Mutating a minibinder against a UPF0033 domain-containing protein

An aspartate on an exposed strand marked the binding site on the target, a UPF0033 domain-containing protein from Betaproteobacteria. Beside that strand lay a helix bearing both hydrophobic and charged side chains.

Target sequence: MQKGKAAPHPRPNAVLDIRGVSCPGPIVEAKKLLDAMQPGEVLQLISNCPGAPADVNAWVRTKSLELAAMHESARGEYEFYIRKK

Starting minibinder, 67 residues: SRKVIKMRFENAEIELEMDDEGIEVKIPAKNASRKELERVVDIAIKILKELRKELEARLAARAKANQ

Here is the predicted structure of the unmutated complex.
Amino acid sequence: MQKGKAAPHPRPNAVLDIRGVSCPGPIVEAKKLLDAMQPGEVLQLISNCPGAPADVNAWVRTKSLELAAMHESARGEYEFYIRKK
Amino acid sequence: SRKVIKMRFENAEIELEMDDEGIEVKIPAKNASRKELERVVDIAIKILKELRKELEARLAARAKANQ
Repeated sequence: MQKGKAAPHPRPNAVLDIRGVSCPGPIVEAKKLLDAMQPGEVLQLISNCPGAPADVNAWVRTKSLELAAMHESARGEYEFYIRKK
Repeated sequence: SRKVIKMRFENAEIELEMDDEGIEVKIPAKNASRKELERVVDIAIKILKELRKELEARLAARAKANQ
């Protein structure tokens, strides 16, 4: 199993690396950045808060957003690629 | 126990670092337009409010651990 190879994902237009901030901080800050982005653009959100996968999945389903990709880059570290629709 | 938040939007970058001693902010200005810098600084102010709350929580937890 190749640990250094990232899963396929769209090229991000903006990056928010917010590891070390507890939930719901990562989603709160991601929302502010997405509000400033154009439809079709992708945000890379990097978080290590334990609830992030569940929170992000619920969040994108209730908004005009798409979770284009997600993976765990290290133990407890998540990368979400969120497209603004 | 160090926390780093990196944000990049187009050509503007912000790095915020927090540890038990305080918060440091770096905003490299090269390559970024005034408009890009204004956007990321406005967002950084909102993030700093959250970091202050987190620092307060760390101080409270440290005091409790010293019981």

Every binding outcome here, like every structure, was computed rather than measured.

At the start, the binder's first strand paired with the target's strand through backbone hydrogen bonds, K6 to target D17 and R8 to target V15. Binder M7 rested on target L33, and F9 on target A14 and M37. From the binder's first helix, R39 hydrogen-bonded to the backbone of target A36. All mutations were made in the binder.

Round 1 introduced K46->A/R52->E in the helix, and the design was predicted to bind better. K46 had made no steady contact, whereas A46 sat against target K32, perhaps helped by the removal of a nearby positive charge. Position 52 had no stable partner either way. Elsewhere, binder E10 came near the like-charged target E41, and M7 left target L33. Neither mutation could be credited alone, and both were kept.

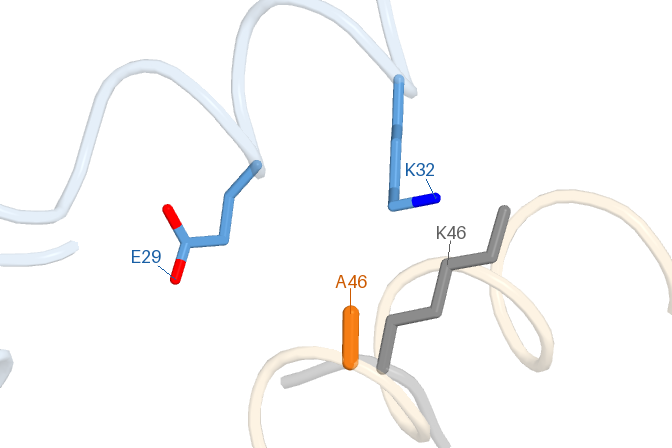
K46->A beside target E29 and K32, with the old side chain gray, the new one orange and target residues blue. In every panel, a dashed line is a polar contact in that particular model; the discussion ignores those that don't recur across predictions.

Round 2 tried K3->P/R8->L in the strand, with a strongly negative predicted effect. K3 had only grazed target G20 and S22, while R8 had both paired with and leaned on target V15. The variant could not be placed reliably, so its contacts were unknown. Proline may have distorted the strand, or leucine may have been a poor substitute for arginine. Both were dropped.

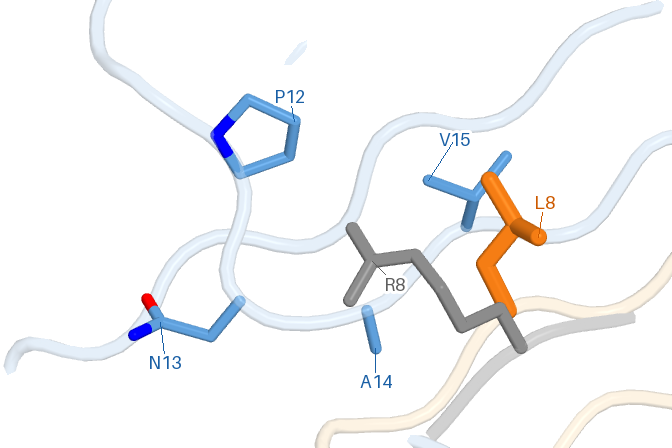
R8->L, overlaid on the earlier design's pose, near target P12, N13, A14 and V15.

In round 3, the helix mutation I43->Y was predicted to bind worse. I43 had rested against target L33, and the tyrosine variant had no dependable bound model. The ring may have been too bulky for the space between the helices, and isoleucine stayed.

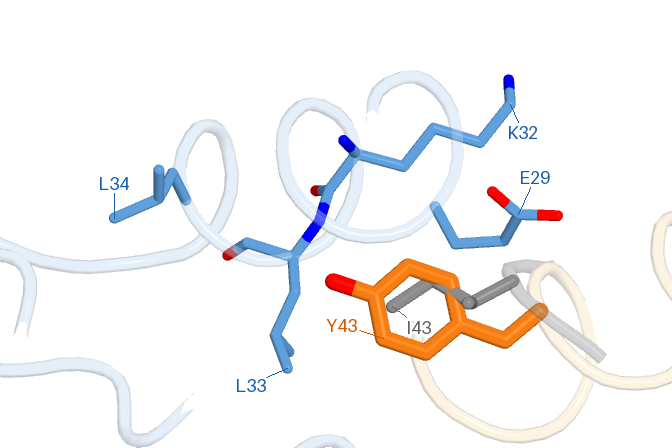
I43->Y, overlaid on the earlier design's pose, near target E29, K32, L33 and L34.

Round 4 put M7->P/F9->L in the strand, and the predicted effect was negative. M7 had touched target L16, and F9 had covered target A14 and M37, but the variant's placement was uncertain. Proline lacks the amide hydrogen used in sheet pairing, and leucine offers less surface than phenylalanine, so either could have contributed. Neither was retained.

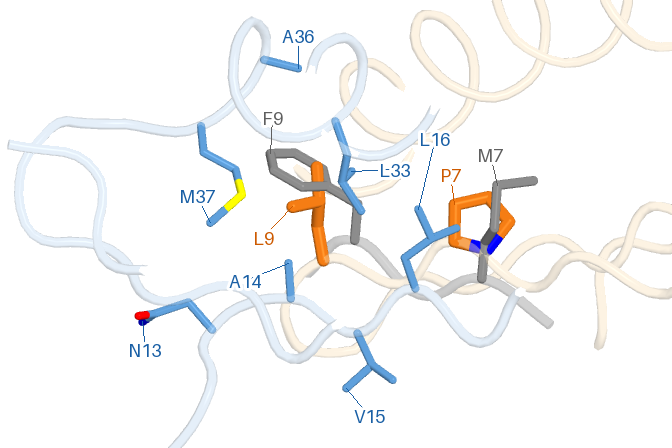
M7->P/F9->L with target N13 through L16, L33, A36 and M37.

With E50->D in round 5, the design was predicted to bind far better. The helix residue E50 had lacked a steady partner, but D50 formed a salt bridge with target K32 and lay against target E29 despite their like charges. Binder M7 lost its packing on target L16. The shorter side chain probably held its carboxylate at a better distance from the lysine. This became the best design so far.

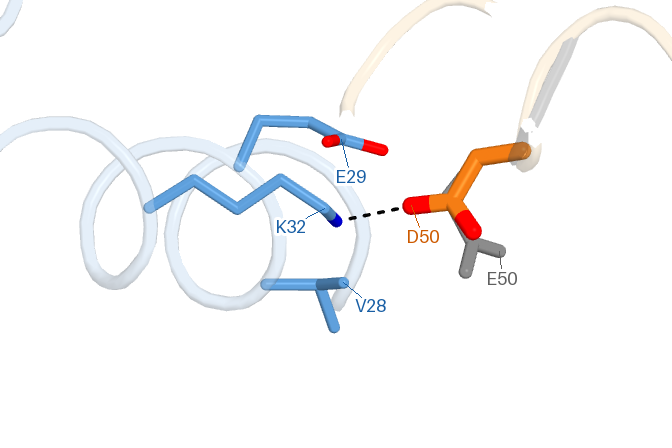
E50->D near target V28, E29 and K32, with the old binder overlaid on the new pose.

Round 6 tested K6->R in the strand, and predicted binding was essentially unchanged. R6 preserved the backbone bond to target D17 and added a salt bridge with it, but also approached the positive target R19. Attraction and repulsion may have cancelled, and lysine was retained.

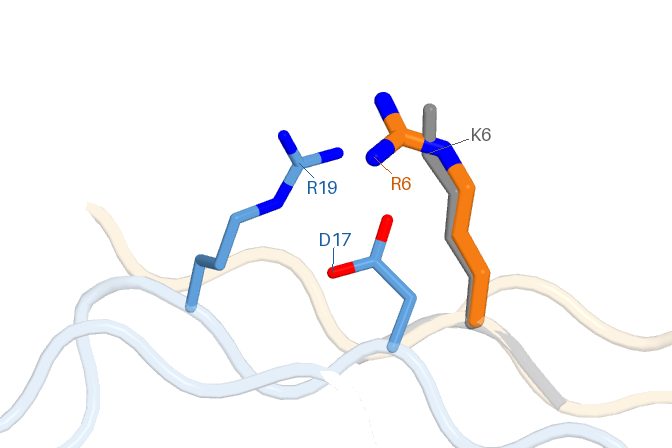
K6->R beside target D17 and R19.

Round 7 reversed a strand charge with R8->E, which was predicted to bind far worse. The backbone bond to target V15 survived, but the packing against that valine did not. Also lost were binder E10's backbone bond to target N13 and the contacts of I43 with target A36 and D50 with target E29. Arginine's long aliphatic stem seemed to cover the valine in a way glutamate could not, and R8 stayed.

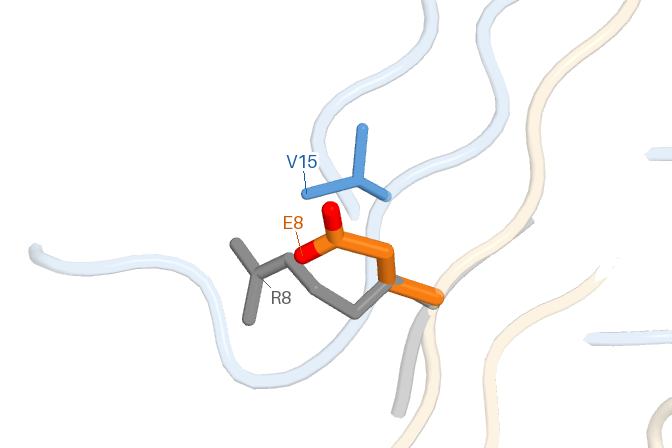
R8->E beside target V15.

For I5->F in round 8, the predicted effect was strongly negative. Both side chains reached from the strand to target I18 and V21, but binder F9 lost contact with target L33, and D50 no longer lay against target E29. The larger ring may have shifted the rest of the binder. It was discarded.

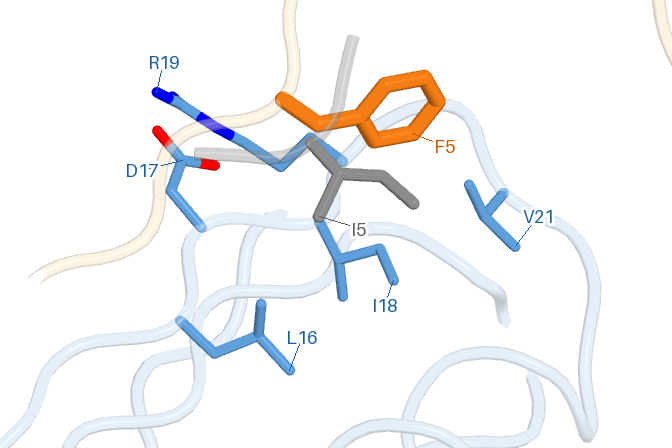
I5->F with target L16 through R19 and V21.

Round 9 combined strand and helix changes in M7->I/R39->M and was predicted to bind worse. Position 7 stayed at the margin of the interface, while M39 exchanged arginine's salt bridge with target E41 for a hydrophobic contact with target L33. Binder K3 gained target G20 and I47 gained target I18, but I5 lost target V21, F9 lost target A14, and E10 lost its backbone bond to target N13. The new contacts apparently did not repay the losses, and the pair was dropped.

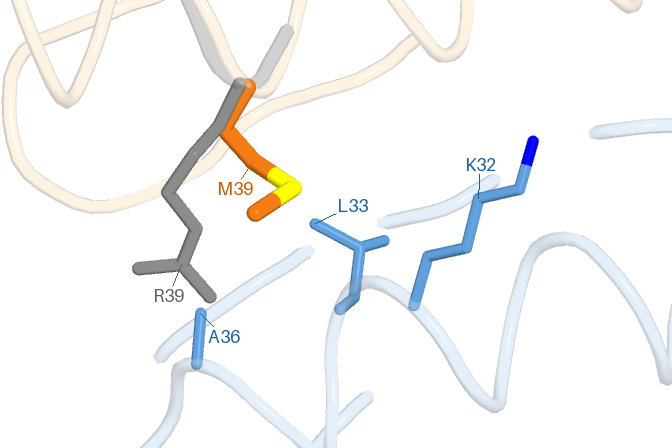
R39->M near target K32, L33 and A36, with the old binder overlaid on the new pose.

Round 10 took M7->I alone, and it was predicted to bind far worse than the best design so far. Both residues merely brushed target V15 and L16, so the local contacts explained little. Farther away, binder F9 lost target A14, R39 its salt bridge to target E41, and I43 target A36. The branched side chain may have altered how the binder's strand and helix fitted together. Methionine remained.

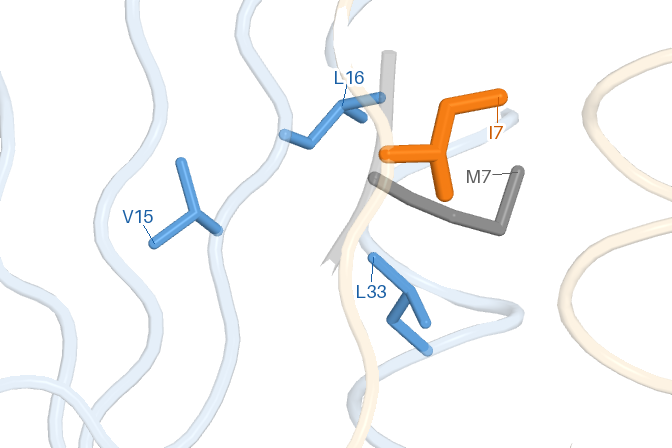
M7->I near target V15, L16 and L33.

In round 11, E10->K in the loop after the strand had a strongly negative predicted effect. Lysine removed the like-charge pairing with target E41, yet it only skimmed target N13, where glutamate had made a backbone bond. Binder A46 also slipped off target K32, and D50 off target E29. Holding the end of the paired strand seemed to matter more than relieving the repulsion, and E10 stayed.

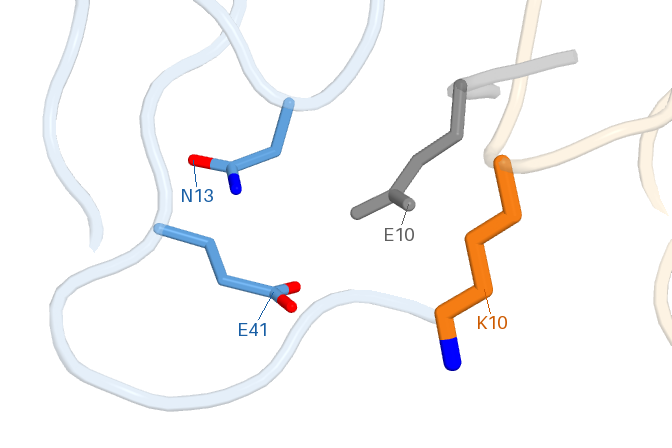
E10->K beside target N13 and E41.

Round 12 repeated I43->Y, now with D50 present, and the design was predicted to bind far worse. I43 had touched target K32, L33 and A36, whereas Y43 spread across target A14, L33, A36 and M37. Binder F9 lost target A14, L33 and M37 and met target N13 instead. Tyrosine appeared to push the phenylalanine off its hydrophobic patch, and it was set aside.

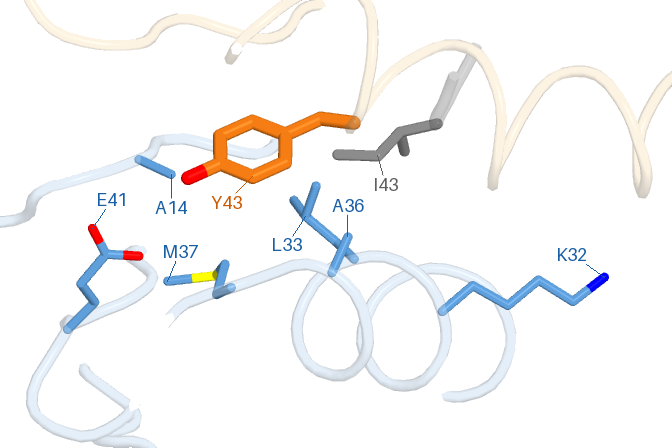
I43->Y with target A14, K32, L33, A36, M37 and E41.

Round 13 tried K6->R/M7->I, and the predicted effect was strongly negative. R6 again bridged to target D17 close to target R19, I7 made only glancing contacts, and binder D50 lost its packing on target E29. Given the single mutations in rounds 6 and 10, isoleucine was the likelier cause. Neither was carried forward.

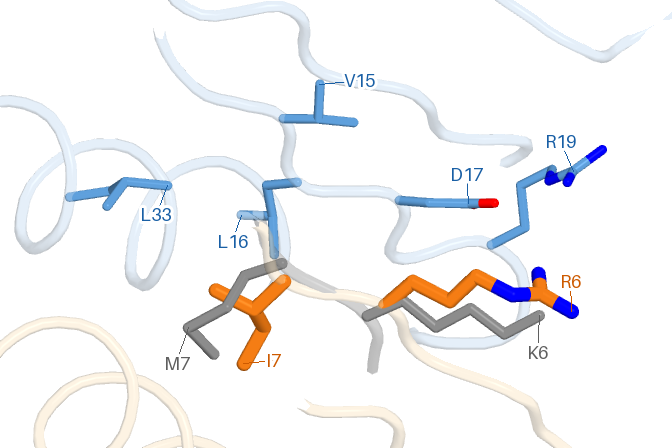
K6->R/M7->I with target V15, L16, D17, R19 and L33.

Shortening a strand residue with I5->V in round 14 gave a design predicted to bind far worse. Valine still touched target I18 but no longer reached target V21. Binder R39 lost its salt bridge to target E41, I43 lost target A36, and D50 came off target E29. Together with round 8, this suggested a narrow size preference, and I5 was retained.

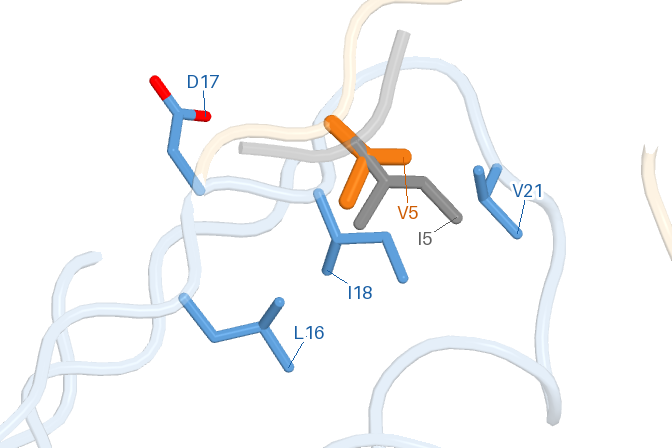
I5->V with target L16, D17, I18 and V21.

Round 15 replaced two acids through E10->Q/D50->Y, with a large negative predicted effect. Q10 kept the backbone bond to target N13. Y50 lay against target G25 and E29 and hydrogen-bonded to both, but gave up the salt bridge with target K32. Binder K3 gained a bond to the backbone of target G20, while I5 lost target I18 and I43 lost target K32 and A36. The missing salt bridge was a plausible cause, though the mutations were not separated. Both were dropped.

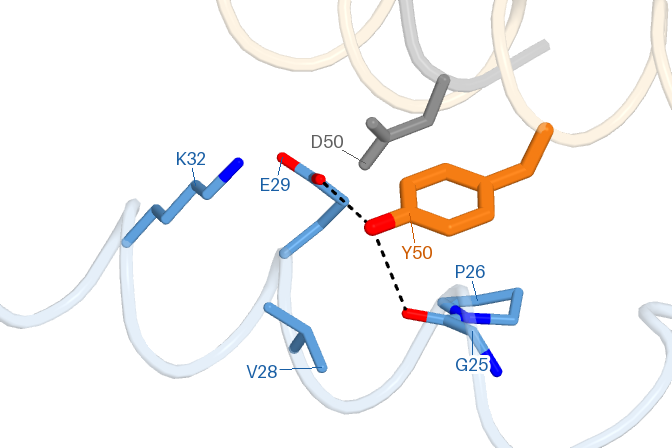
D50->Y with target G25, P26, V28, E29 and K32.

In round 16, I43->V in the helix was predicted to bind better. Valine stayed on target K32 and L33 while releasing target A36. Binder E10 gained a salt bridge with target R11 and a further hydrogen bond to target N13. The smaller side chain may have let the binder settle more comfortably, consistent with the poor showing of tyrosine here. The mutation was kept.

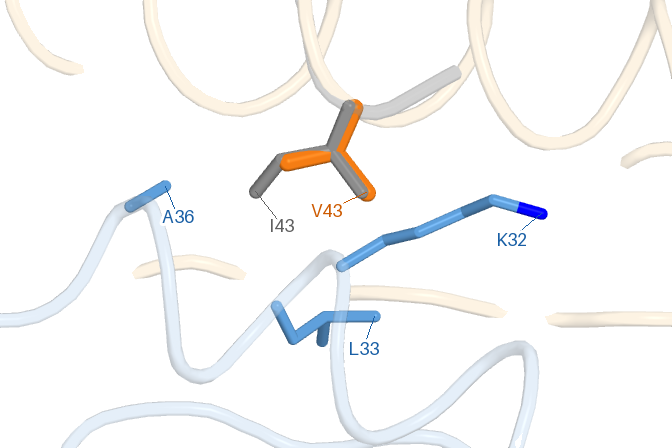
I43->V beside target K32, L33 and A36.

The best design overall carried I43->V/K46->A/E50->D/R52->E. It was predicted to bind far better than the start, and its interface was modelled with confidence.

Final sequence: SRKVIKMRFENAEIELEMDDEGIEVKIPAKNASRKELERVVDVAIAILKDLEKELEARLAARAKANQ

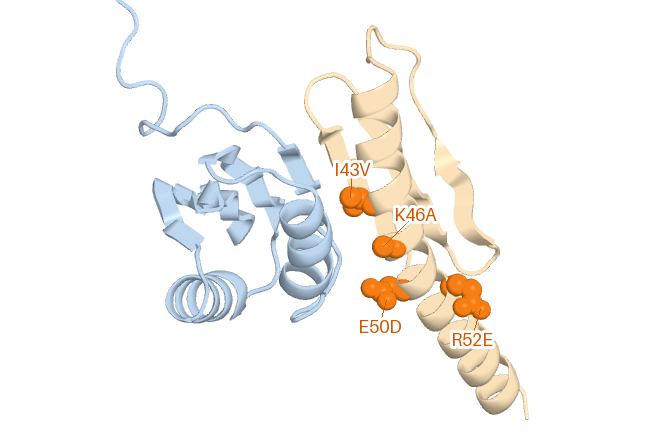
The final complex, with the target pale blue, the binder pale orange and side chains that differ from the start as orange spheres.

The predictions favored a binder strand and loop whose backbone at positions 6, 8 and 10 paired with target D17, V15 and N13. Along that stretch, they favored isoleucine at 5 against target I18 and V21, methionine at 7, arginine at 8 over target V15, and glutamate at 10 near target R11. Binder F9 covered target A14, L33, A36 and M37, and position 6 accepted lysine or arginine.

On the binder's helix, the favored arrangement had arginine at 39 facing target E41, small hydrophobic residues at 43 and 46 against the target's helix, and aspartate at 50 bridging to target K32. The predictions argued against aromatic bulk at 5 or 43, valine at 5, isoleucine at 7 and charge reversal at 8 or 10. Strand prolines also looked risky, although they were only tried alongside other mutations.